Biochemist: The target is the Holliday junction resolvase RecU from Bacillales, possibly just one domain of it.
Target sequence: MYKGRAIAFEAKSTENPTRFDLKNIAHHQLDYLEKAEKMGAICFFLIEFSKDKSVFAVPLSVIQSHIRMSHQPKGKKSIPRADFDIYGHLVDQTERAPVDYLIHR
Starting binder sequence: MLTPREFAEKIAKALGNLEVVDASYSEEDDVLYIVASKDGEYLQIVIPDSDLLENIERIFGIR

Modelled complex:
């Protein structure tokens, strides 16, 4: 068996240029990643904003935080694009790759 | 359609220009298993269903 770090991810796309709606995340996708994380995998979402074709790697913990906040009475039901710039990592072949960012964590 | 190896190579490139060491598809589980390496480190990547495969194909332009 190969020695190495396990990686688990899900992939989503949105046509909304300014935010990602949390209902785009299927319950079974979240359950899968949470189980994988308990087994030691590095877990994240790849989320595309299809209008400008930008793709972000977003740690599972960031997604979980937004889901928890959305359960509050006035909680937002989406993640604003600006939060991807802060907490995500833009997939780019000229800079640090998503794997480097996520593994360093 | 791409072979499991070809699909794995595009995924590995997108994730960090990783080199694909091995790729296999399990029909029983409908899962693509990828072993990739970067700078002597191995990464085990699991694609757990065809919906994820379709989303990856769409996002990374694998058509």
């Amino acid at each position: 068996m190969y020695k190495g770090r396990a990686i688990a991810f899900e992939a989503k796309s949105t046509e909304n240029p300014t935010r990602f709606d949390l209902k785009n995340i299927a319950h079974h996708q979240l359950d899968y990643l949470e189980k994988a994380e308990k087994m030691g995998a590095i877990c994240f979402f790849l989320i595309e904003f299809s209008k400008d074709k930008s793709v972000f790697a977003v740690p599972l913990s960031v997604i979980q935080s937004h889901i928890r906040m959305s359960h509050q009475p006035k909680g937002k039901k989406s993640i604003p694009r600006a939060d991807f710039d802060i907490y995500g990592h833009l997939v780019d072949q000229t800079e640090r790759a998503p794997v480097d960012y996520l593994i360093h964590r | 359609m791409l072979t499991p190896r070809e699909f794995a190579e595009k995924i590995a490139k997108a994730l960090g220009n990783l080199e694909v060491v091995d790729a296999s598809y399990s029909e029983e589980d409908d899962v693509l298993y990828i072993v990739a390496s970067k700078d002597g480190e191995y990464l085990q990547i699991v694609i757990p269903d065809s919906d994820l495969l379709e989303n990856i194909e769409r996002i990374f332009g694998i058509r």
Everything said here about structure or binding is a prediction model's reading of the interface, not a laboratory measurement. The first design carries p.Gln44Thr/p.Leu52Asn, one mutation in the binder's third strand and one in the loop after it. Gain, loss or neutral?

Structural biologist: Neutral, by prediction. Gln44 pairs with the target's Arg5 and Ile7 through its backbone, and Thr44 keeps that pairing. What goes is the Gln44 side chain's hydrogen bond to the backbone of the target's Tyr2. At 52, leucine's greasy contact with Phe9, Glu10 and Ala11 gives way to asparagine's hydrogen bonds with the same stretch. One kind of contact probably offsets the other. The starting design stays the reference.

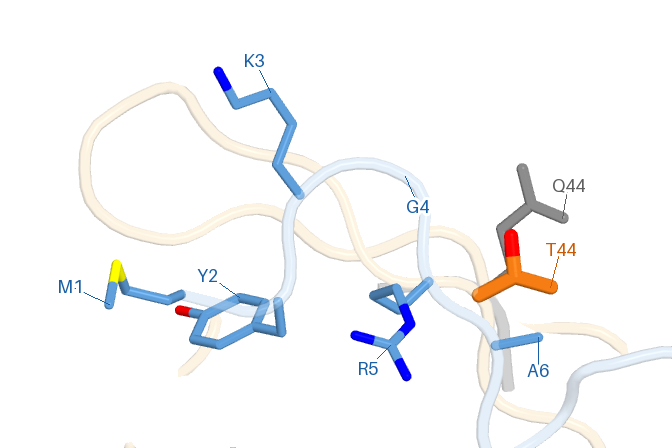
Close-up of p.Gln44Thr near the target's Tyr2, Arg5 and Ala6, with the old side chain gray, the new one orange and the target blue. Dashes in these pictures mark polar contacts in a single prediction; the text follows the consensus of the predictions, so the two can differ.

Biochemist: Next is p.Asn17Gly/p.Leu43Ser/p.Pro48Val. Asn17 has no steady target contact, Leu43 lies against the target's Ile7 and Ile103, and Pro48 against its Tyr32. What is the effect?

Structural biologist: Negative, and the predicted drop is large. The model can't place this binder with any confidence, so there are no new contacts to read. A likely contributor is Leu43Ser, which puts a small polar side chain where a greasy one met two isoleucines. The three changes aren't separated, though, and none is carried forward.

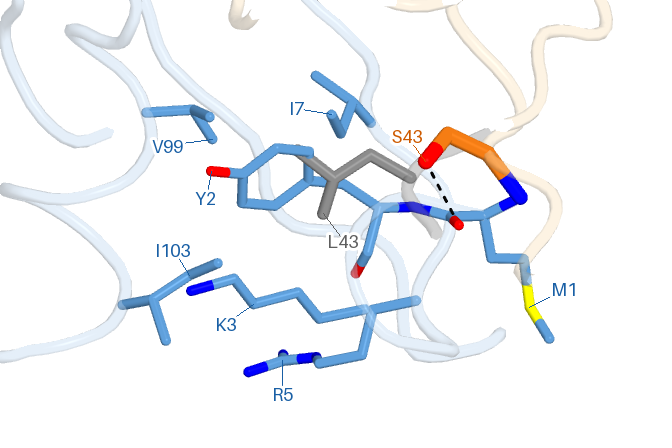
Close-up of p.Leu43Ser near the target's Ile7 and Ile103.

Biochemist: Does p.Ser26Asp/p.Ala36Leu/p.Val46Ile/p.Pro48Ile retain, exceed or fall short of the reference's binding? Ser26 and Ala36 don't touch the target, and Val46 pairs with Ile7 through its backbone.

Structural biologist: It is predicted to fall short, plainly but not drastically. The docking is uncertain again, so the contacts can't say which of the four is responsible. The reference is unchanged.

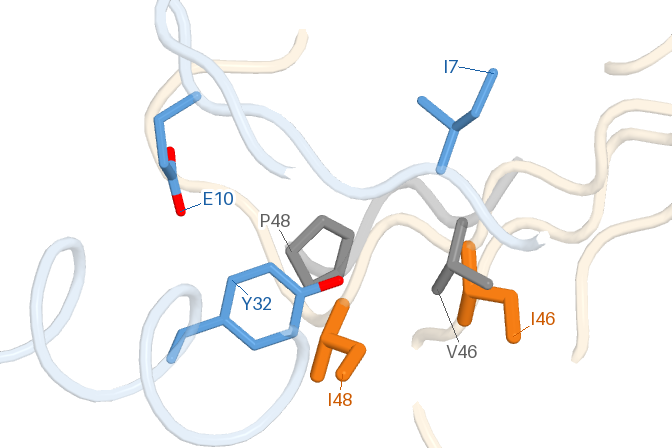
Close-up of p.Pro48Ile and p.Val46Ile near the target's Ile7, Glu10 and Tyr32, with the variant laid onto the earlier design's pose.

Biochemist: Now p.Pro48Ser/p.Ile59Ala. Ile59 sits on the second helix, against the target's Glu48 and Val55. Favourable or unfavourable?

Structural biologist: Strongly unfavourable, in the model's view, with no dependable pose. Alanine keeps little of isoleucine's greasy surface, so the contact with Val55 probably shrinks. Pro48Ser changes the Tyr32 contact in the same design, so the blame can't be assigned. Neither mutation is kept.

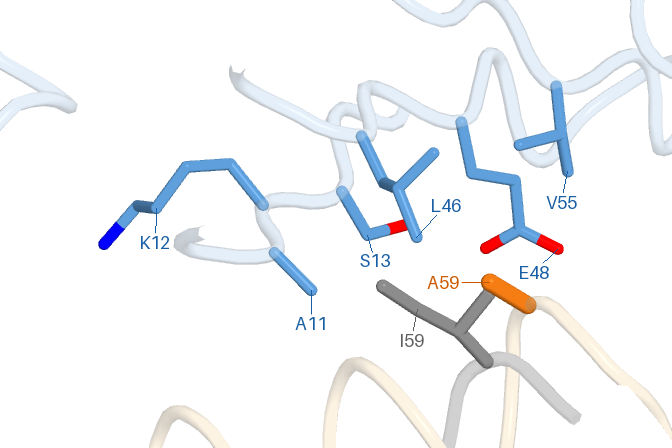
Close-up of p.Ile59Ala near the target's Glu48 and Val55.

Biochemist: How would you describe the impact of p.Leu18Ile/p.Ile45Trp/p.Ile59Val? Leu18 touches the target's Val99, and Ile45 touches its Ile7.

Structural biologist: Negative, most likely, and by a wide margin. The predicted placement is unreliable. Tryptophan is much bulkier than isoleucine, and may not fit where strand 3 lies against Ile7. The other two swaps are gentler, but they aren't tested apart from it. The reference holds.

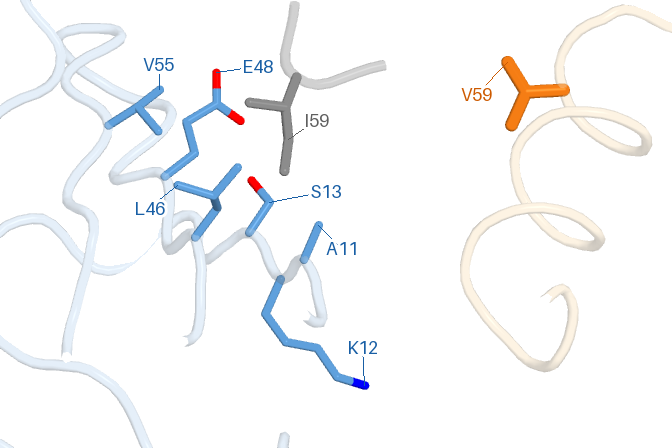
Close-up of p.Ile59Val near the target's Glu48 and Val55, with the variant laid onto the earlier design's pose.

Biochemist: Then p.Lys38Arg/p.Ile59Leu/p.Phe60Tyr. Lys38 forms a salt bridge with the target's Asp100, and Phe60 rests on its Leu46. Gain, loss or neutral?

Structural biologist: A heavy loss, as predicted. Arginine preserves the positive charge, so position 38 isn't the obvious culprit. Tyr60 brings a hydroxyl group towards a greasy neighbour, which could hurt, but the model gives no trustworthy pose to check that against. We stay with the starting design.

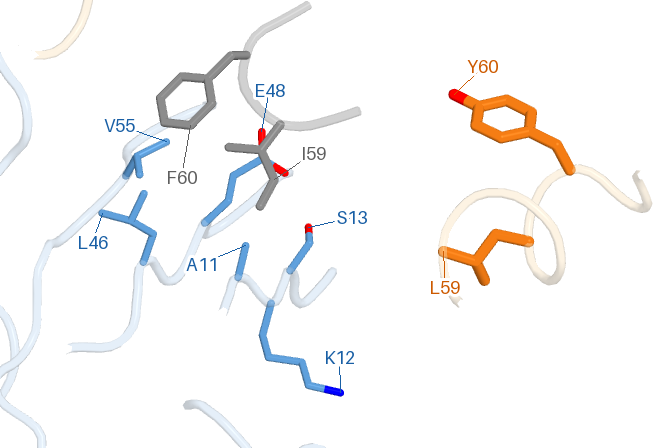
Close-up of p.Phe60Tyr and p.Ile59Leu near the target's Leu46, Glu48 and Val55, with the variant laid onto the earlier design's pose.

Biochemist: p.Ala14Thr/p.Val21Leu/p.Asn55Gln/p.Ile59Phe is next. Ala14 grazes the target's Pro98, Val21 meets its Tyr2, and the Asn55 side chain hydrogen-bonds to the backbone of its Ala11. What is the effect?

Structural biologist: Negative, with another large predicted drop and no settled pose. All four side chains grow, and one or more may be too big for the space available. The data don't say which. Nothing carries over.

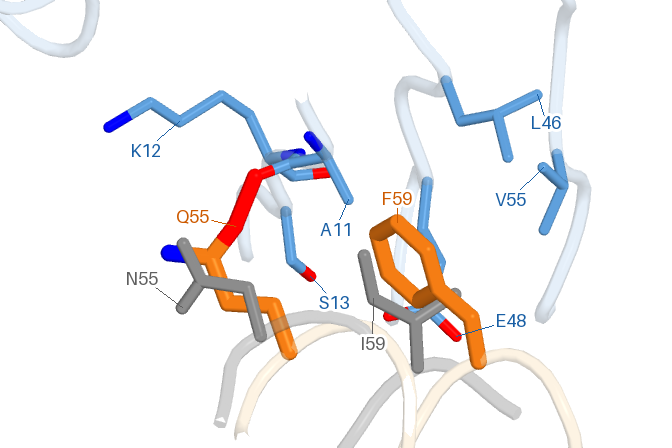
Close-up of p.Ile59Phe and p.Asn55Gln near the target's Ala11, Glu48 and Val55.

Biochemist: Does p.Leu15Val/p.Val46Ile/p.Ile56Leu retain, exceed or fall short of the reference? Leu15, on helix 1, touches the target's Phe44, and Ile56, on helix 2, touches its Phe9.

Structural biologist: It falls short, by a plain margin in the prediction. Valine is shorter than leucine and may reach Phe44 less well. With the pose in doubt, that stays a guess. The reference remains as it was.

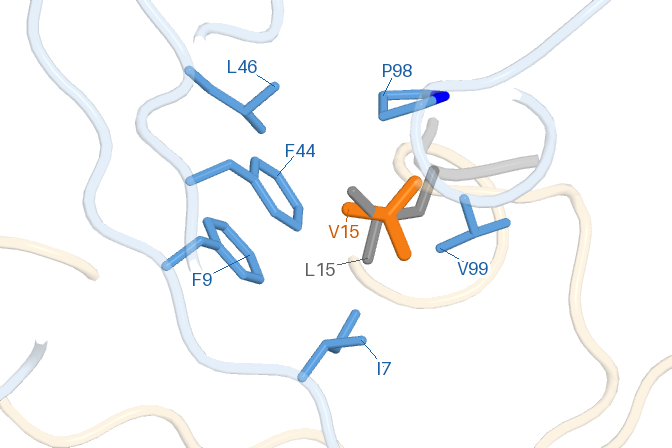
Close-up of p.Leu15Val near the target's Phe44, Pro98 and Val99.

Biochemist: p.Val46Ile/p.Pro48Val/p.Asn55Leu puts two mutations on strand 3 and one on helix 2. Favourable or unfavourable?

Structural biologist: Favourable, by prediction. Ile46 pairs with the target's Ile7 and Phe9 through its backbone and also covers Ala8. Val48 gains a backbone hydrogen bond with Phe9 and touches Gln29, Tyr32 and Leu33. Leu55 gives up asparagine's hydrogen bond but reaches Ala11 and Glu48. Valine generally suits a strand better than proline, which may help, though the three mutations arrive together. The Lys38 salt bridge with Asp100 disappears, so that isn't what drives the gain. All three carry forward in a new reference.

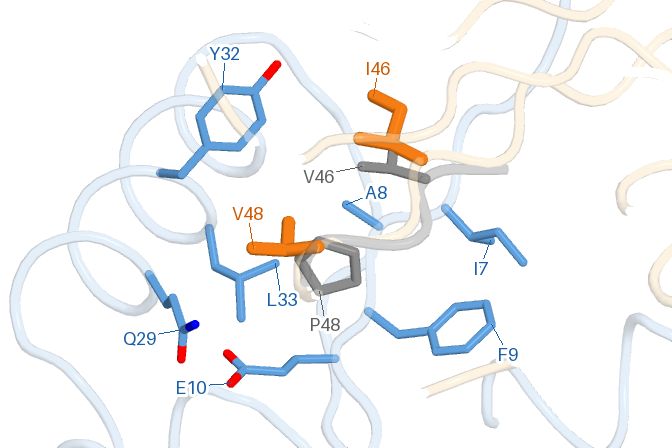
Close-up of p.Pro48Val and p.Val46Ile near the target's Ile7, Ala8, Phe9 and Tyr32, with the old binder laid onto the new pose.

Biochemist: On that reference, how would you describe the impact of p.Asp22Asn/p.Asp29Ala/p.Ile45Trp/p.Ile46Ala? Asp22 barely meets the target's Tyr2, and Asp29 lies against its Tyr32.

Structural biologist: Negative, most likely, and severe. The model loses its grip on the pose. Ala46 is probably too small to cover the target's Ala8 as Ile46 does, though bulky Trp45 is a suspect too. The reference keeps Ile45 and Ile46.

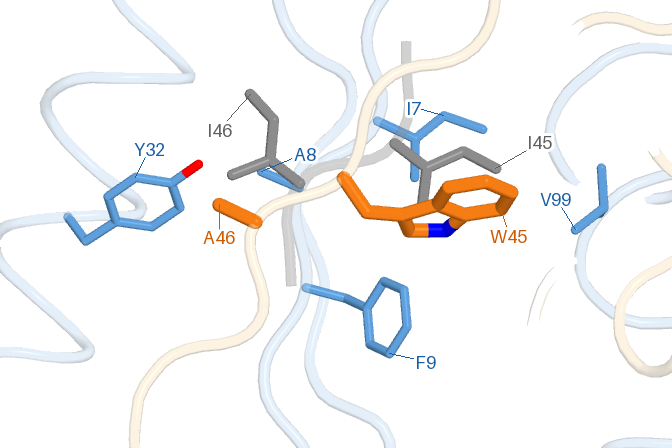
Close-up of p.Ile46Ala and p.Ile45Trp near the target's Ile7, Ala8 and Phe9.

Biochemist: Now p.Leu18Tyr/p.Asp49Gly. Leu18 no longer has a steady target contact. Asp49 has a salt bridge with the target's Lys12 and a hydrogen bond to its Gln29, but sits close to its Glu10. Gain, loss or neutral?

Structural biologist: A predicted gain. Tyr18 makes no steady contact either, and Gly49 only grazes Gln29. Removing an acid from beside Glu10 may relieve repulsion worth more than the lost polar contacts. Still, the two mutations aren't separated. Both join the reference.

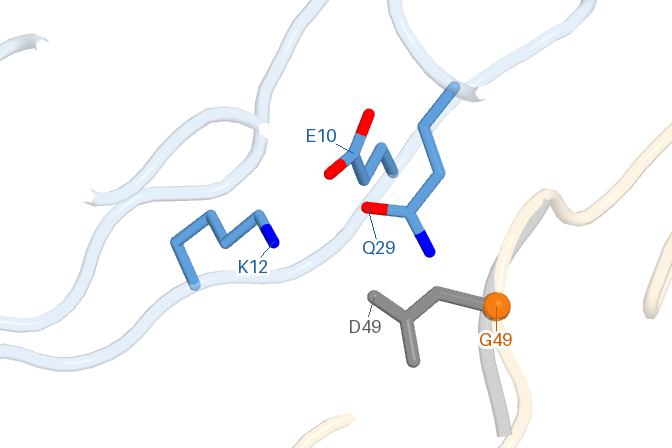
Close-up of p.Asp49Gly near the target's Glu10, Lys12 and Gln29.

Biochemist: p.Ile45Gly/p.Leu52Glu/p.Leu55Asn/p.Phe60Met follows. In the reference, Leu52 touches the target's Ala11 and Lys12, Leu55 its Glu48, and Phe60 its Phe9, Pro98 and Val99. What is the effect?

Structural biologist: Negative, and strongly so in the model, which finds no convincing pose. Gly45 has no side chain to set against Ile7, a probable cost, but three other contact positions change with it. The reference is untouched.

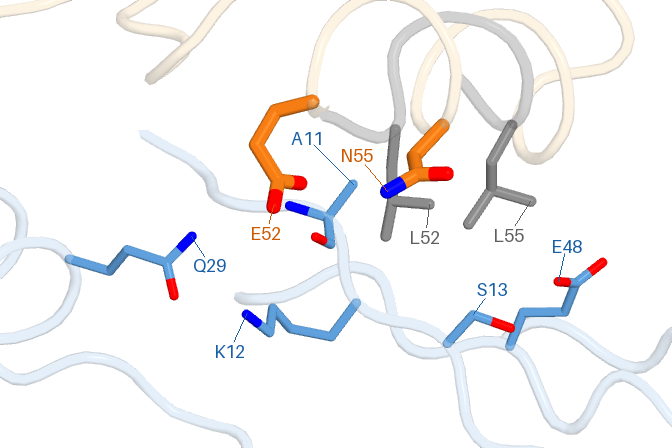
Close-up of p.Leu52Glu and p.Leu55Asn near the target's Ala11, Lys12 and Glu48.

Biochemist: Does p.Val31Lys/p.Val35Ile/p.Gly49Gln/p.Leu52Ile retain, exceed or fall short of the reference? Val31 touches the target's Tyr32, and Val35 its Tyr2.

Structural biologist: It falls far short, by prediction. Lys31 and Ile35 keep their contacts, and Gln49 just brushes Glu10 and Gln29. Ile52 loses Ala11 and Lys12, and the whole binder shifts. That lost greasy contact may matter, but the shift blurs the cause. None is adopted.

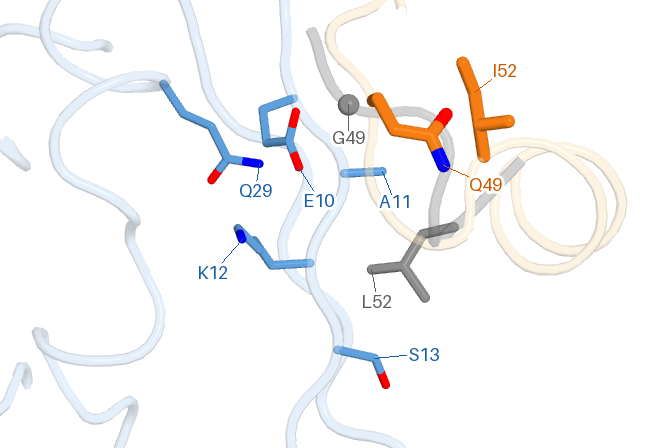
Close-up of p.Leu52Ile and p.Gly49Gln near the target's Glu10, Ala11, Lys12 and Gln29.

Biochemist: p.Ala8Gly/p.Phe60Leu pairs a helix 1 position that doesn't touch the target with one on helix 2 that does. Favourable or unfavourable?

Structural biologist: Unfavourable, to a plain degree, in the prediction. Leu60 keeps Pro98 but loses Phe9 and Val99, while Leu55 picks up Ala11 and Lys12. Glycine tends to loosen a helix, so Ala8Gly could be costly without any target contact. The pair can't be split here, and the reference keeps Ala8 and Phe60.

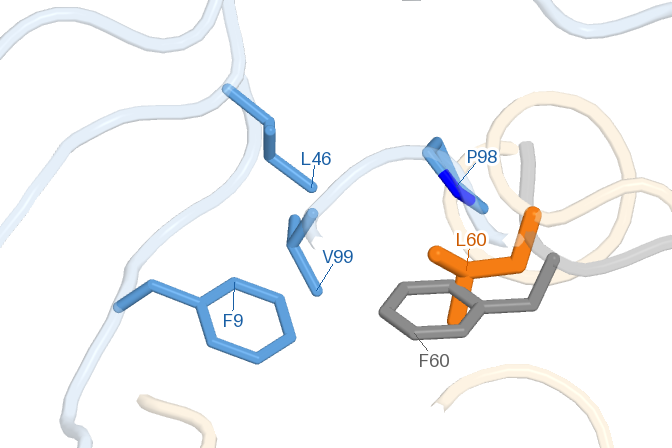
Close-up of p.Phe60Leu near the target's Phe9, Pro98 and Val99.

Biochemist: How would you describe the impact of p.Asp30Glu/p.Leu43Val/p.Leu55Arg? Asp30 barely meets the target's Gln29, and Leu43 now touches its Arg5.

Structural biologist: Negative, most likely, and large. Val43 moves to Ile7. Arg55 gains a side-chain hydrogen bond to the backbone of Ala11, but places its positive charge near Lys12. That repulsion is a reasonable suspect, unproven among three changes. The reference stands.

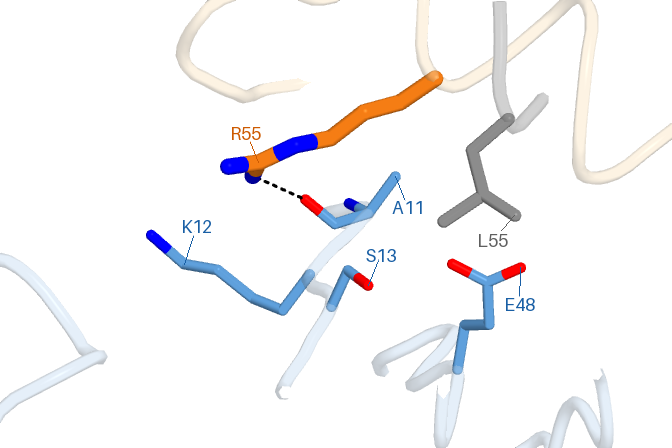
Close-up of p.Leu55Arg near the target's Ala11, Lys12 and Glu48.

Biochemist: p.Ala36Leu/p.Gln44Thr/p.Leu52Asn/p.Phe60Leu is next. Ala36 sits on strand 2, away from the target. Gain, loss or neutral?

Structural biologist: Gain, as predicted. Thr44 keeps its backbone pairing with Arg5 and Ile7. Asn52 hydrogen-bonds to the backbone of Ala11, and Leu60 touches Pro98, Val99 and Leu102. Leu55 also reaches Ala11 and Lys12. Leu36 still makes no target contact. Leucine at 60 may simply fit that greasy patch well, but the credit belongs to the set. All four enter the reference.

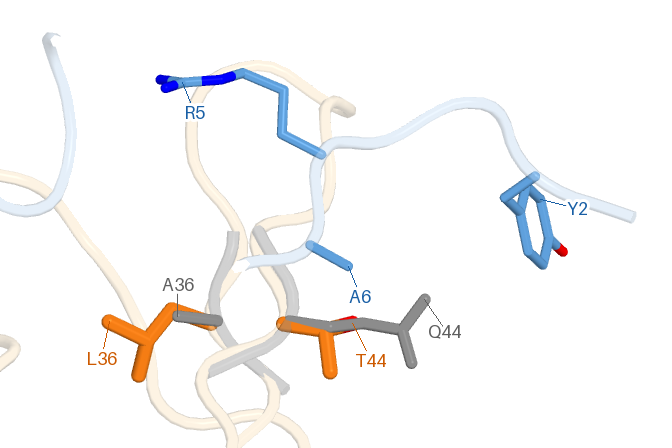
Close-up of p.Gln44Thr and p.Ala36Leu near the target's Tyr2, Arg5 and Ala6.

Biochemist: What does p.Leu15Met/p.Asp30Glu/p.Ile46Met/p.Asn52Met do?

Structural biologist: Negative, a plain predicted loss. Oddly, most contacts survive or grow: Met15 keeps Val99 and Ile103, Glu30 gains a hydrogen bond to His28, and Met46 adds Tyr32 and Ala36. Met52 trades its hydrogen bond for contact with Ala11, Lys12 and Ser13. The contacts don't explain the result; methionine's flexibility might. No change is kept.

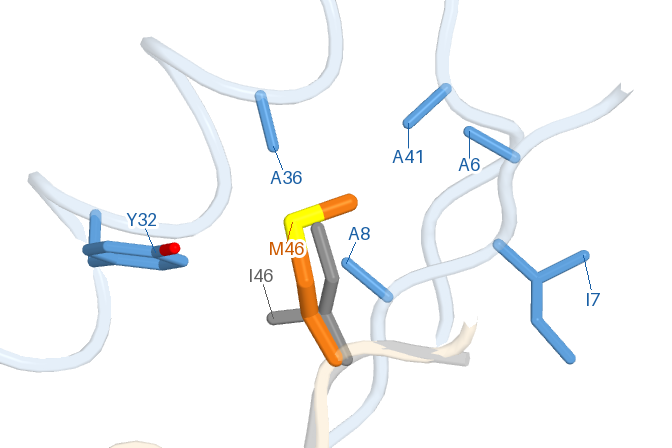
Close-up of p.Ile46Met near the target's Ile7, Ala8, Tyr32 and Ala36.

Biochemist: Does p.Asp22Glu/p.Ser50Ala/p.Leu53Ile retain, exceed or fall short of the reference? None of the three positions has a steady target contact.

Structural biologist: It retains it, by prediction. The new side chains don't touch the target either, which fits a neutral result. Around them, Asn52 loses Ala11, while Leu60 gains Phe9 and a backbone hydrogen bond with Val99. The reference stays put.

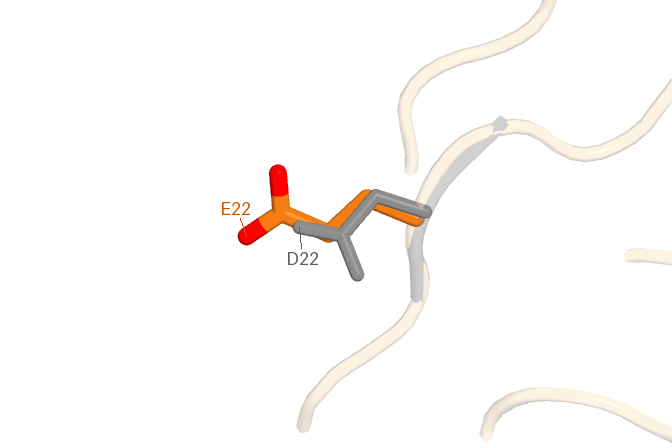
Close-up of p.Asp22Glu, with no target residue close enough to be drawn.

Biochemist: Last, p.Leu55Phe/p.Leu60Ile, both on helix 2. Favourable or unfavourable?

Structural biologist: Unfavourable, a plain loss in the model. Phe55 keeps Ala11 and gains Glu48 and Val55, but drops Lys12 and Ser13. Ile60 keeps Val99 and Leu102 but loses Pro98. The changed side-chain shapes may fit less well, though the two effects can't be separated.

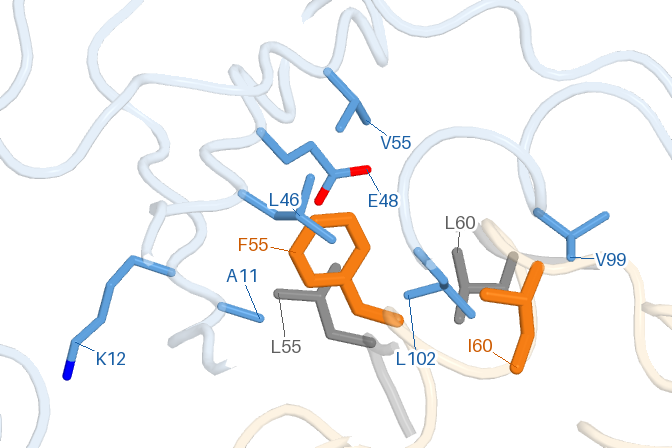
Close-up of p.Leu55Phe and p.Leu60Ile near the target's Ala11, Glu48, Val55, Val99 and Leu102.

Biochemist: So which design finishes best?

Structural biologist: The one that brought in p.Ala36Leu/p.Gln44Thr/p.Leu52Asn/p.Phe60Leu, on top of the two earlier sets of gains. It is predicted to be far better than the start, with a confident pose.
Final binder sequence: MLTPREFAEKIAKALGNYEVVDASYSEEDDVLYIVLSKDGEYLTIIIVGSDNLELIERILGIR

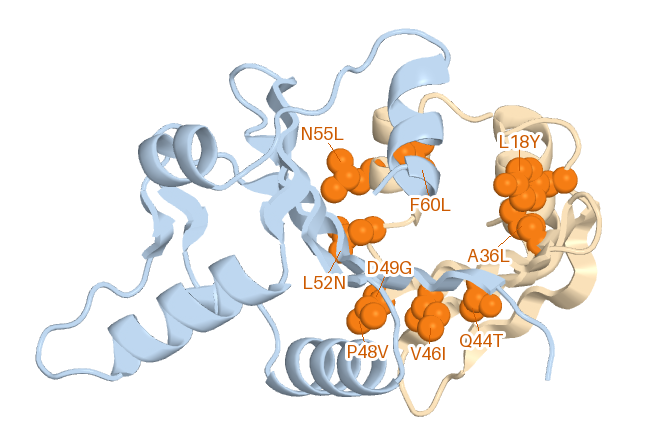
The whole final complex, with the target pale blue, the binder pale orange and the side chains that differ from the start shown as orange spheres.

Biochemist: What does this target want from a binder?

Structural biologist: The predictions favor a strand that pairs, backbone to backbone, with the target's Arg5, Ile7 and Phe9. Along it, they favor leucine at 43 and isoleucine at 45 and 46; serine or valine at 43, tryptophan or glycine at 45, and alanine or methionine at 46 all appear only in losing sets. Valine at 48 belongs to the best design, though it also appears in one poor combination.

On helix 2, keep isoleucine at 59, since alanine, valine, leucine and phenylalanine there all come with large losses. Leucine looks best at 55, against Ala11, Lys12 and Ser13; avoid a positive charge beside Lys12. At 60, leucine suits the greasy patch of Pro98, Val99 and Leu102, although phenylalanine also served in earlier references. Leucine at 15 supports that side.

In the loop, asparagine at 52 can hydrogen-bond to the backbone of Ala11, but leucine did about as well in the first comparison. Glycine at 49 avoids setting an acid beside Glu10. Most of these mutations were tested in groups, so treat each as a preference, not a proven rule.